# A nanobody against a thioesterase-like domain: notes on the interface

The surface covered here is strongly charged, with acidic and basic side chains lying close together and a few greasy or neutral polar residues among them. It belongs to the fluoroacetyl-CoA-specific thioesterase-like domain-containing protein from *Desulfobulbus* sp., and the binder is a nanobody. Structures and outcomes alike were computed by a structure prediction model, and no experiment has confirmed them. Residues are numbered sequentially along each chain as shown.

Target sequence: MKHTMPTPVGSEDNQFSEIFQVTPADCISAIDDSLPSLLGTYILVKWMEIVSAKNSNRQLDDRHLTVGERITIEHTGMAVPGEDVTILSVLERQEKRKIYFRLEAVCKGKTIATGTHKRAVLPLKILKRMMADL

Starting nanobody: QVQLVESGGGLVQAGGSLRLSCAASGFIFGLVTMYWYRQAPGKEREWVAAIDLDGDDKEYADSVKGRFTISRDNAKNTVYLQMNSLKPEDTAVYYCYVKRQREYWGQGTQVTVSA

Predicted complex (target, then binder):
């Protein structure tokens, strides 16, 4: 039994990728000089959210935005300064005003991380009202 | 590729009803507000109705309030316009519209209301 994805668009429209070149500032050595110059898990989280936000922004109208609610990552490979990391974000599913992404990071043709991400779709005017109450 | 295909137009007598449909493809339907516009001969295109992502918020031009109802079925990627109590001034080409990165218009469907 296969399930049907509810997405009305072709597969290329529900996904987005971006390449990031690793810098020394992206490495765990930026946390503590005694640590090696290896791409930090927290930087992968940052890049994955950036690419997912851009993915959703390409889909949305100008009355809405998205905010992150959850991200999970399994960091399985290394990257060093000067290497290119491709972040792929696939908008997999929508339930009302929640959208769900599958994530992958690739370096030198090998997967170095996978993950999932959940974002909430908010009307812009609702967010402005919430921020005015802070 | 974004496509919007309207259907359901036709000729109807004043006081009658029609239901328009717009089938959407090439984008994630549940992430956009959908709109109906219309253009009468010799006039500029005018907004008619809008419906938010999940159908909870609907907006109407004053000229159609109480007579027209917009709805959507996200499982079918379709937006509808139920037009009741039609008047000759409702005669127009009706367009489905969405704005994502840029504006997209359907081909339109002709509605003609005879006296």
């Amino acid at each position: 039994m296969k399930h049907t994805m509810p997405t009305p668009v072709g597969s290329e429209d529900n996904q987005f990728s971006e390449i990031f070149q690793v810098t020394p500032a992206d490495c765990i050595s930026a946390i503590d000089d005694s640590l090696p110059s290896l791409l930090g898990t927290y930087i992968l989280v940052k890049w994955m959210e950036i690419v997912s936000a851009k993915n959703s922004n390409r889909q949305l109208d100008d009355r809405h935005l998205t905010v992150g609610e959850r991200i999970t990552i399994e960091h399985t490979g290394m990257a060093v300064p000067g290497e290119d990391v491709t972040i792929l974000s696939v908008l997999e599913r929508q339930e009302k005003r929640k959208i769900y992404f599958r994530l992958e990071a690739v370096c030198k043709g090998k997967t170095i991380a996978t993950g999932t991400h959940k974002r909430a779709v908010l009307p812009l005017k609702i967010l402005k009202r919430m921020m005015a109450d802070l | 590729q974004v496509q919007l295909v309207e259907s359901g137009g036709g000729l109807v007598q004043a006081g009658g009803s029609l239901r328009l449909s717009c089938a959407a493809s090439g984008f994630i339907f549940g992430l956009v507000t959908m709109y109906w516009y219309r253009q009468a001969p010799g006039k500029e295109r005018e907004w008619v109705a809008a419906i938010d992502l999940d159908g909870d918020d609907k907006e109407y031009a004053d000229s159609v309030k109480g007579r027209f109802t917009i709805s959507r079925d996200n499982a079918k990627n379709t937006v509808y316009l139920q037009m009741n109590s039609l008047k000759p001034e409702d005669t127009a080409v009706y367009y489905c519209y969405v704005k994502r990165q840029r504006e997209y218009w359907g081909q339109g469907t002709q509605v003609t209301v005879s006296a």

In the starting model, the binder's first loop lay along target residues Asn14, Gln59, Leu60, Leu91 and Gln94, with Thr33 hydrogen-bonded to Asp61. Its second loop set Asp52 and Asp54 against target Arg97, and Glu59 against Arg63. In the third loop, Lys99 paired with target Asp62 and Arg100 with Asp13. This design was the first incumbent.

## Around Asp13, Gln59 and Asp62

The first mutant combined G26I, L31I, D54E and E59F, and it underperformed the incumbent by a wide margin in silico. Binder Leu31 had packed on target Gln59, Leu60 and Gln94, Asp54 had paired with Arg97, and Glu59 with Arg63; Gly26 had only grazed Asp13. The model found no reliable pose for the mutant. Phe59 carries no charge to offer Arg63, which may have contributed, but the mutations were not separated. The incumbent stayed.

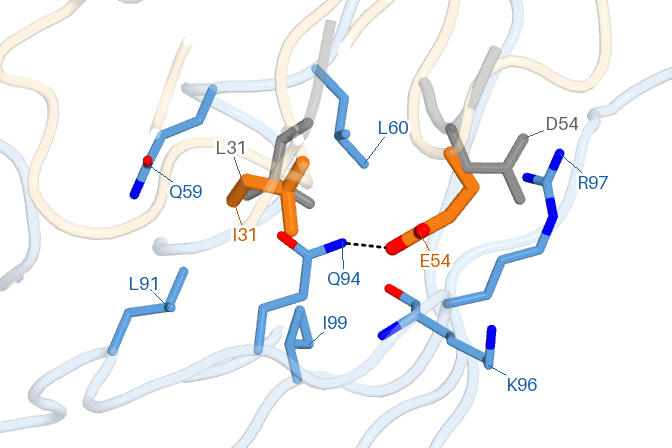
Close-up of L31I and D54E, with old side chains gray, new ones orange and the target's residues, including Gln59, Gln94 and Arg97, blue. Throughout, dashed lines are the polar contacts of just the one model drawn; a bond that most other predictions lack is treated as absent in the text.

K99Y, made alone, outperformed the incumbent in silico and replaced it. Binder Lys99 had formed a salt bridge with target Asp62, whereas Tyr99 packed against that residue. Leu31 also gained a backbone-to-backbone hydrogen bond with target Asp61 and packing on Ile99. Losing a salt bridge would not suggest a gain, so the added Leu31 contacts may have mattered.

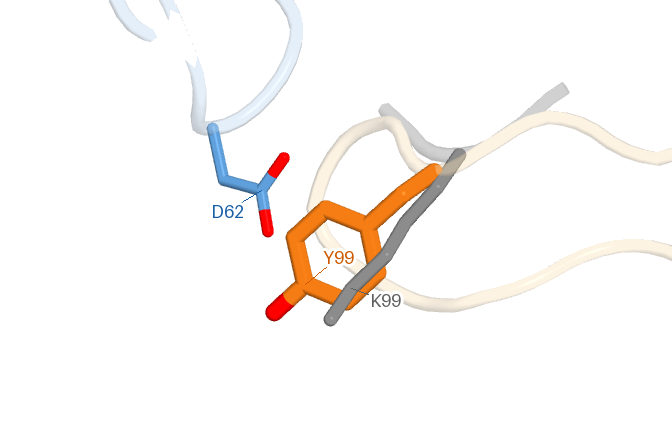
Close-up of K99Y beside target Asp62.

Next came G26D, G30H, V32Y and R100N together, a mutant that fell far short of the incumbent in silico. Before the change, the backbone of binder Gly30 hydrogen-bonded to target Gln94, Val32 packed on Asp61, and Arg100 paired with Asp13 while also bonding to Gln59 and the backbone of Arg58. Gly26 had no lasting contact. No trustworthy pose emerged afterward. Neutral Asn100 could not keep the charge pairing with Asp13, a likely part of the problem. The incumbent was retained.

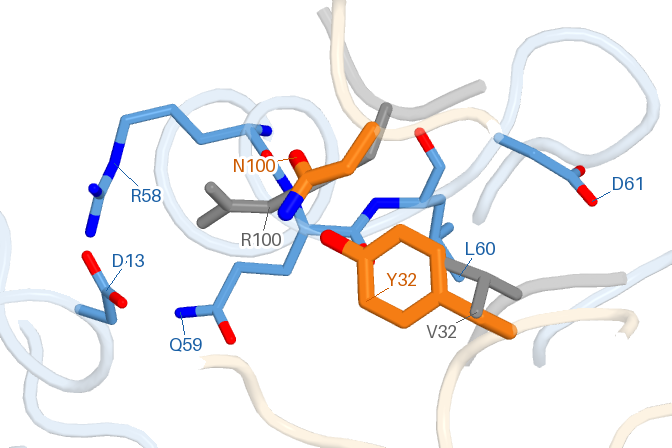
Close-up of V32Y and R100N near target Asp13, Arg58, Gln59 and Asp61.

The mutant with I28V and L53F also underperformed heavily in silico. Binder Ile28 had packed on target Val9, Gln59 and Leu91, and Leu53 on His64 and Arg97. Both replacements are hydrophobic, yet the complex could not be placed with confidence. The contacts do not explain so large a loss, and the incumbent was unchanged.

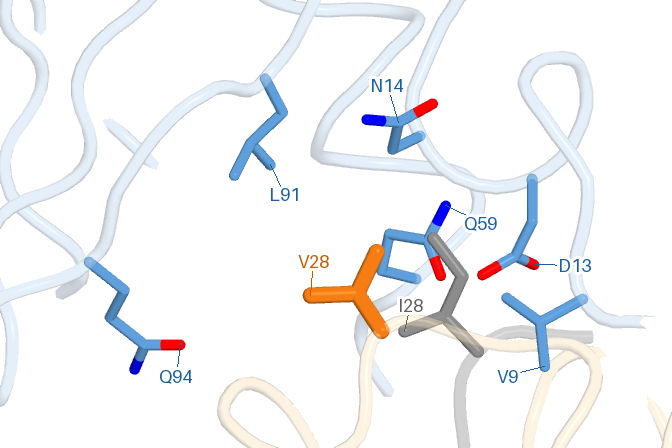
Close-up of I28V near target Val9, Asn14, Gln59 and Leu91.

With G30A, L53P, D54E and E59Q in one mutant, the prediction again underperformed the incumbent by a wide margin in silico. The original residues had supplied a backbone hydrogen bond from Gly30 to target Gln94, packing of Leu53 on His64 and Arg97, and salt bridges from Asp54 to Arg97 and Glu59 to Arg63. The model gave no dependable arrangement for their replacements. Gln59 is neutral, so a lost charge pairing with Arg63 is one plausible factor among several. The incumbent remained in place.

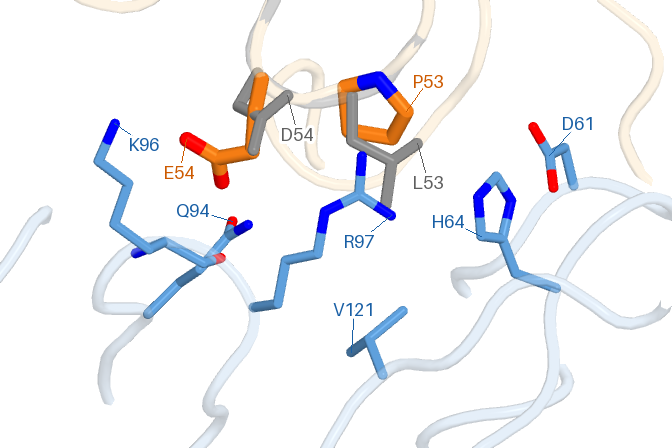
Close-up of L53P and D54E laid onto the earlier design's pose, near target His64, Lys96 and Arg97.

## Around Asn14, Arg63 and Lys125

I28N and Y35D, introduced together, outperformed the incumbent in silico and were carried forward. Binder Ile28 had packed on target Val9, Gln59 and Leu91; Asn28 instead hydrogen-bonded to Asn14 and Gln59. At position 35, Tyr's hydrogen bond to target Arg63 gave way to a salt bridge from Asp. Binder Asp57 and Glu59 now paired with target Lys125, and Tyr99 also touched Asp61. In exchange, Leu31 lost its backbone bond to Asp61 and its packing on Ile99, and Arg100 lost its bond to Gln59. An acid facing Arg63 suits the charge there, though the pair shares the credit.

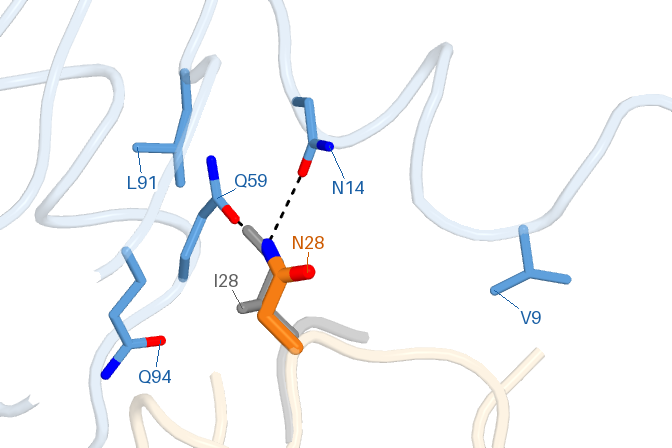
Close-up of I28N near target Val9, Asn14, Gln59 and Leu91.

D35Y, D54L, Y99K and R100L made up the next mutant, which trailed the new incumbent by a wide margin in silico. Several contacts held or were replaced: Tyr35 hydrogen-bonded to and packed on target Arg63, Leu54 packed on Lys96 and Arg97, and Lys99 paired with Asp62. Binder Asp56 gained a salt bridge with Arg97, and Glu59 one with Arg63. But Leu100 made only slight contact where Arg100 had paired with Asp13, and Asp57 let go of Lys125. The missing positive charge opposite Asp13 probably hurt, although its share is unknown. The incumbent held.

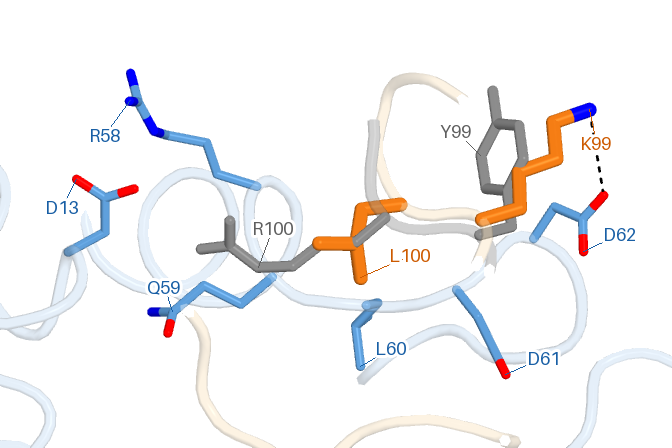
Close-up of R100L and Y99K near target Asp13, Arg58, Gln59 and Asp62.

For the mutant bearing G30L, D35E, E59R and Y97F, the result was again far below the incumbent in silico. Binder Leu30 kept the backbone hydrogen bond to target Gln94 and added packing, while Glu35 kept the salt bridge with Arg63. Glu59 had paired with Lys125; Arg59 sat near Arg63 instead, and Asp57 also lost its pairing with Lys125. Asn28 no longer bonded to Asn14, and the faint contact of Tyr97 with Arg63 disappeared in Phe97. Repulsion between like charges at Arg59 and Arg63 is a reasonable suspect. The incumbent stood.

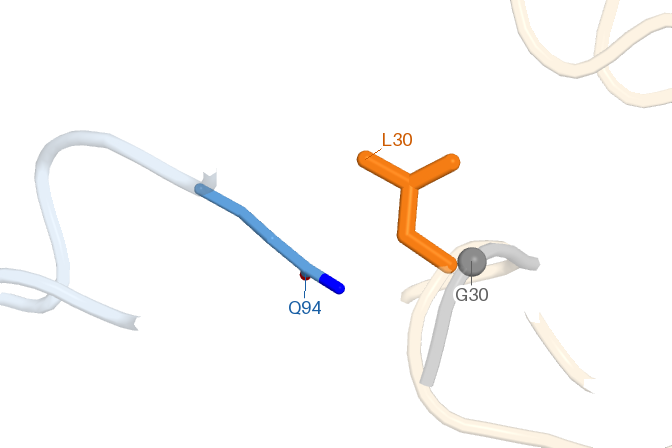
Close-up of G30L beside target Gln94.

N28D with Y99W underperformed in silico, also by a wide margin. Binder Trp99 still packed on target Asp61 and Asp62, as Tyr99 had. Asp28, however, lost the hydrogen bonds that Asn28 had made to Asn14 and Gln59, keeping only a slight touch on the latter. That loss is the clearest difference, but the two mutations were not tested apart. The incumbent was kept.

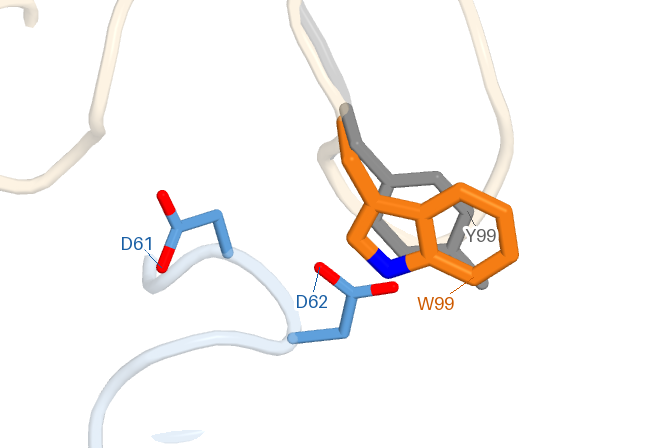
Close-up of Y99W beside target Asp61 and Asp62.

D35W, D52H, D54Y and E59Y were then combined, and this mutant fell well behind the incumbent in silico. The acids they replaced had faced basic target residues: Asp35 paired with Arg63, Asp52 and Asp54 with Arg97, and Glu59 with Lys125. Asp52 also hydrogen-bonded to His64. The replacements yielded no pose worth trusting, and removing so much negative charge from this basic area likely contributed. The incumbent was not displaced.

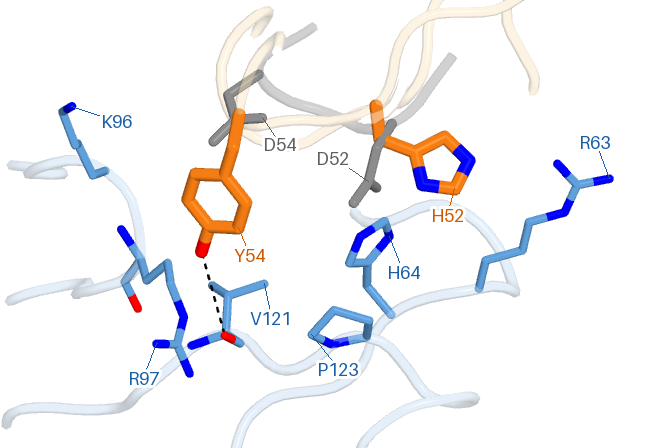
Close-up of D54Y and D52H near target Arg63, His64, Lys96 and Arg97.

## Around Asp62, Lys96 and Arg97

A mutant with G26N, D54L, K58T and Y99N outperformed the incumbent in silico and took its place. Positions 26 and 58 had no lasting target contact before or after. Binder Asp54 had paired with target Arg97; Leu54 packed on Lys96 and Arg97, while Asp56 gained a salt bridge with Arg97. Tyr99 had packed on Asp61 and Asp62, whereas Asn99 packed on Asp62 and hydrogen-bonded to it through both side chain and backbone. A small polar side chain seems well matched to Asp62, but the gain belongs to the whole set.

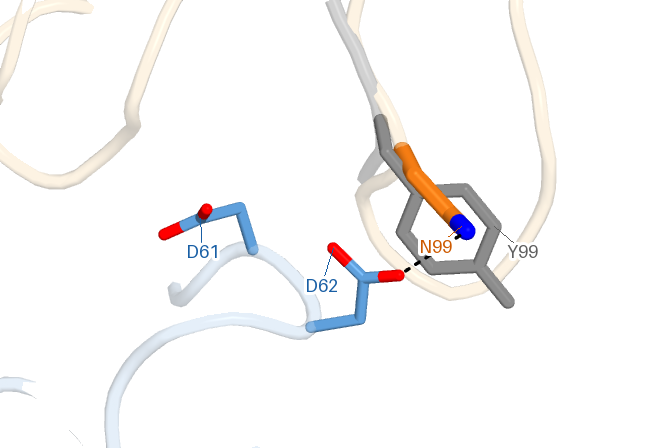
Close-up of Y99N beside target Asp61 and Asp62.

The mutant with L54Q and R100T underperformed this incumbent by a wide margin in silico. Binder Gln54 still packed on target Lys96 and hydrogen-bonded to its backbone, but lost the packing on Arg97. Thr100 bonded to the backbones of Gln59 and Leu60, giving up Arg100's salt bridge with Asp13 and its bond to the backbone of Arg58. Binder Gln101 lost its own bond to that backbone. Loss of the charge opposite Asp13 may again have weighed heavily. The incumbent remained.

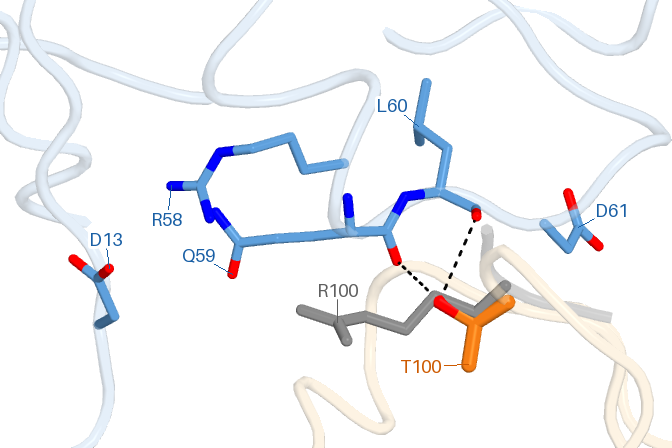
Close-up of R100T near target Asp13, Arg58, Gln59 and Leu60.

L31I, D52T, L54I and N99P together left the mutant far behind the incumbent in silico. Binder Leu31 had packed on target Gln59, Leu60 and Gln94, Asp52 had paired with Arg97 and bonded to His64, Leu54 had packed on Lys96 and Arg97, and Asn99 had bonded to Asp62. The new complex had no settled pose. Uncharged Thr52 could not pair with Arg97, one possible cause among the mutations. The incumbent was unchanged.

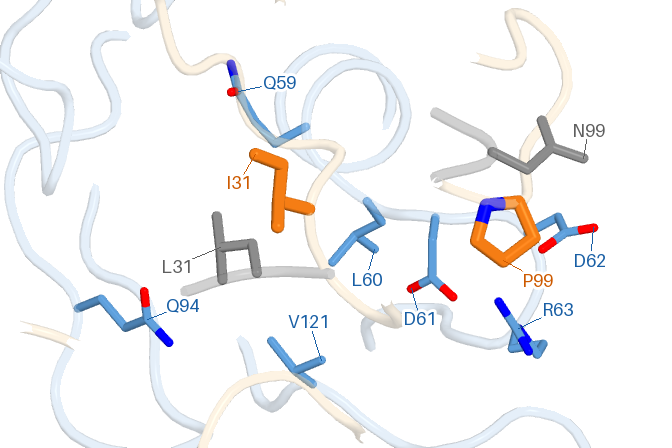
Close-up of L31I and N99P laid onto the earlier design's pose, near target Gln59, Leu60, Asp62 and Gln94.

L54R, tested alone, underperformed the incumbent in silico by a plain but not extreme margin. Binder Arg54 packed on target Lys96 and Arg97, just as Leu54 had. The contact list was therefore similar, but a positive charge now lay against two others, and repulsion probably explains the drop. Leu54 was retained.

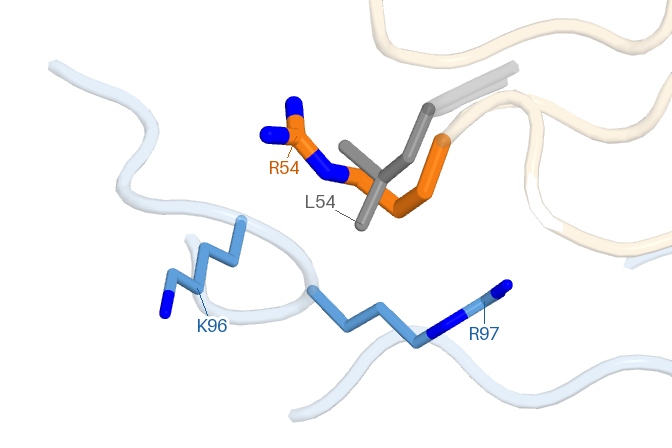
Close-up of L54R beside target Lys96 and Arg97.

N28D, V32P, Y97F and N99R formed a mutant that underperformed greatly in silico. It gave up Asn28's hydrogen bonds to target Asn14 and Gln59, Val32's packing on Leu60 and Asp61, and Asn99's bonds to Asp62; Tyr97 had contributed little. The model could not place the replacements reliably. Arg99 would have brought a charge opposite to that of Asp62, so charge at that position does not explain the failure. The incumbent stayed.

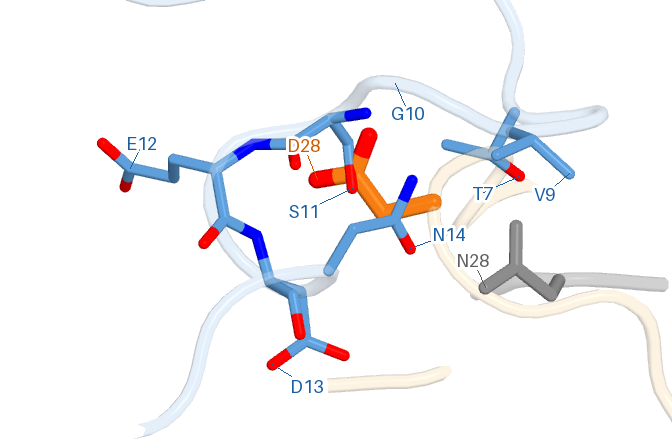
Close-up of N28D laid onto the earlier design's pose, near target Val9, Asp13 and Asn14.

N26D, G30L, L53Y and D56S, again as a set, left the mutant well below the incumbent in silico. Binder Gly30 had bonded through its backbone to target Gln94, Leu53 had packed on His64 and Arg97, and Asp56 had paired with Arg97, while Asn26 had no steady contact. Confidence in the pose vanished with the changes. Ser56 lacks the charge to pair with Arg97, which may be part of the reason. The incumbent held its place.

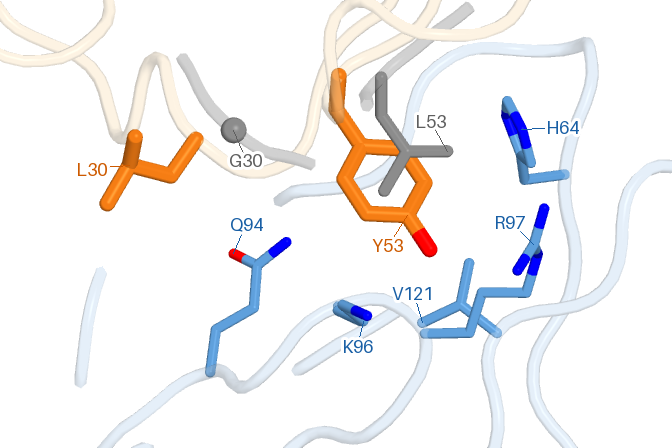
Close-up of L53Y and G30L near target His64, Gln94, Lys96 and Arg97.

The mutant joining D52N and R100Y underperformed by a wide margin in silico. Binder Asp52 had paired with target Arg97 and bonded to His64; Arg100 had paired with Asp13 and bonded to the backbone of Arg58. No firm pose survived. Both replacements are neutral, so the loss of charge pairing at two places is a likely contributor. The incumbent was kept.

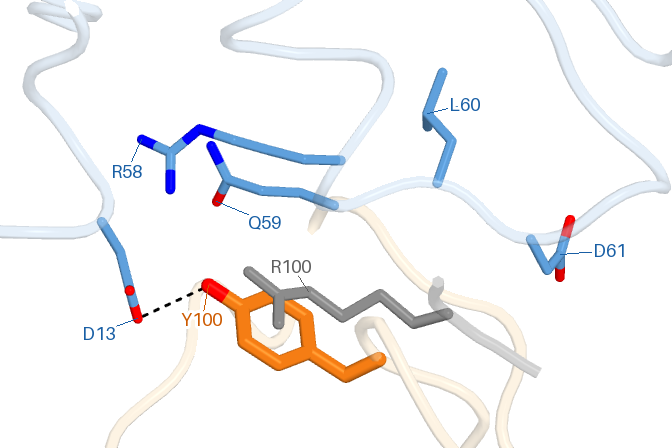
Close-up of R100Y near target Asp13, Arg58, Gln59 and Asp61.

N99A, a single mutation, underperformed the incumbent in silico, though less severely. Binder Asn99 had packed on target Asp62 and hydrogen-bonded to it through side chain and backbone. Ala99 only skimmed Leu60, Asp61 and Asp62. Its small, nonpolar side chain cannot replace the polar contact, which probably accounts for the drop. Asn99 remained.

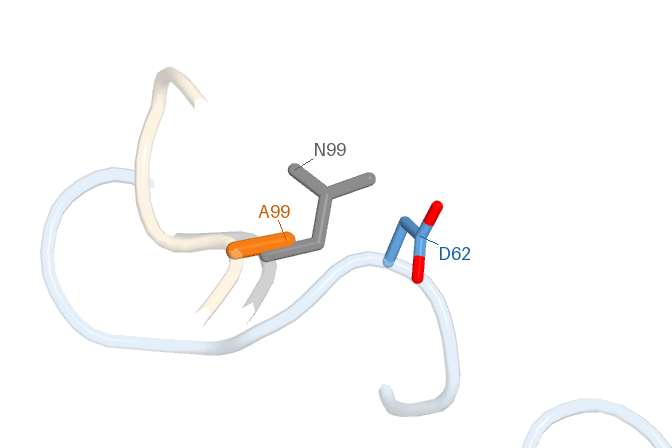
Close-up of N99A beside target Asp62.

## The final complex

The best design was the one that gained G26N, D54L, K58T and Y99N. Relative to the start, it carried G26N, I28N, Y35D, D54L, K58T and K99N, and it outperformed the starting nanobody by a wide margin in silico, with a confidently predicted interface.

Final nanobody: QVQLVESGGGLVQAGGSLRLSCAASNFNFGLVTMDWYRQAPGKEREWVAAIDLLGDDTEYADSVKGRFTISRDNAKNTVYLQMNSLKPEDTAVYYCYVNRQREYWGQGTQVTVSA

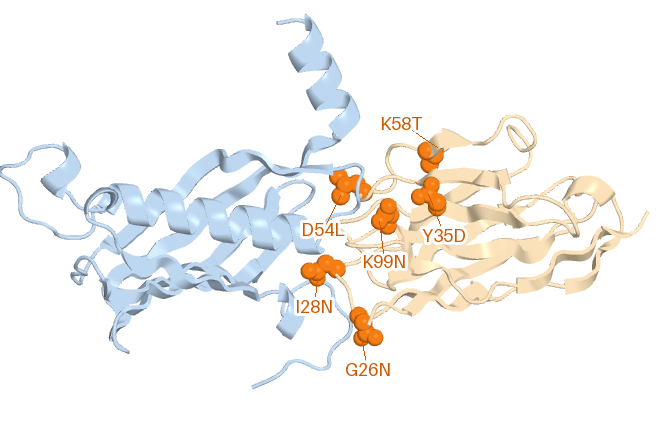
The whole final complex, with the target pale blue, the binder pale orange and the side chains that differ from the start shown as orange spheres.

## What this target wants from a binder

The predictions favor matching charge across the surface. Binder Arg100 faces target Asp13, and every replacement tried there (Asn, Leu, Thr, Tyr) accompanied a large loss, though never alone. Acids are favored at positions 35, 52, 56 and 59, opposite target Arg63, Arg97 and Lys125. Keeping the charge is not a guarantee, since D35E also sat in a failed set.

Two positions have cleaner evidence. At 54, Leu is favored over Arg beside target Lys96 and Arg97, so added positive charge is best avoided there. At 99, Asn is favored over Ala, which points to a polar side chain that can hydrogen-bond to Asp62. Tyr also improved on Lys at 99, so a salt bridge is not essential at that spot.

Elsewhere the lessons are softer. Asn28 is favored for its bonds to target Asn14 and Gln59, while Val and Asp appeared only in failed combinations. The same holds for replacements of Gly30, Leu31 and Leu53, which are best left alone until tested singly. The changes at 26 and 58 touched nothing steadily, and their value remains unexplained.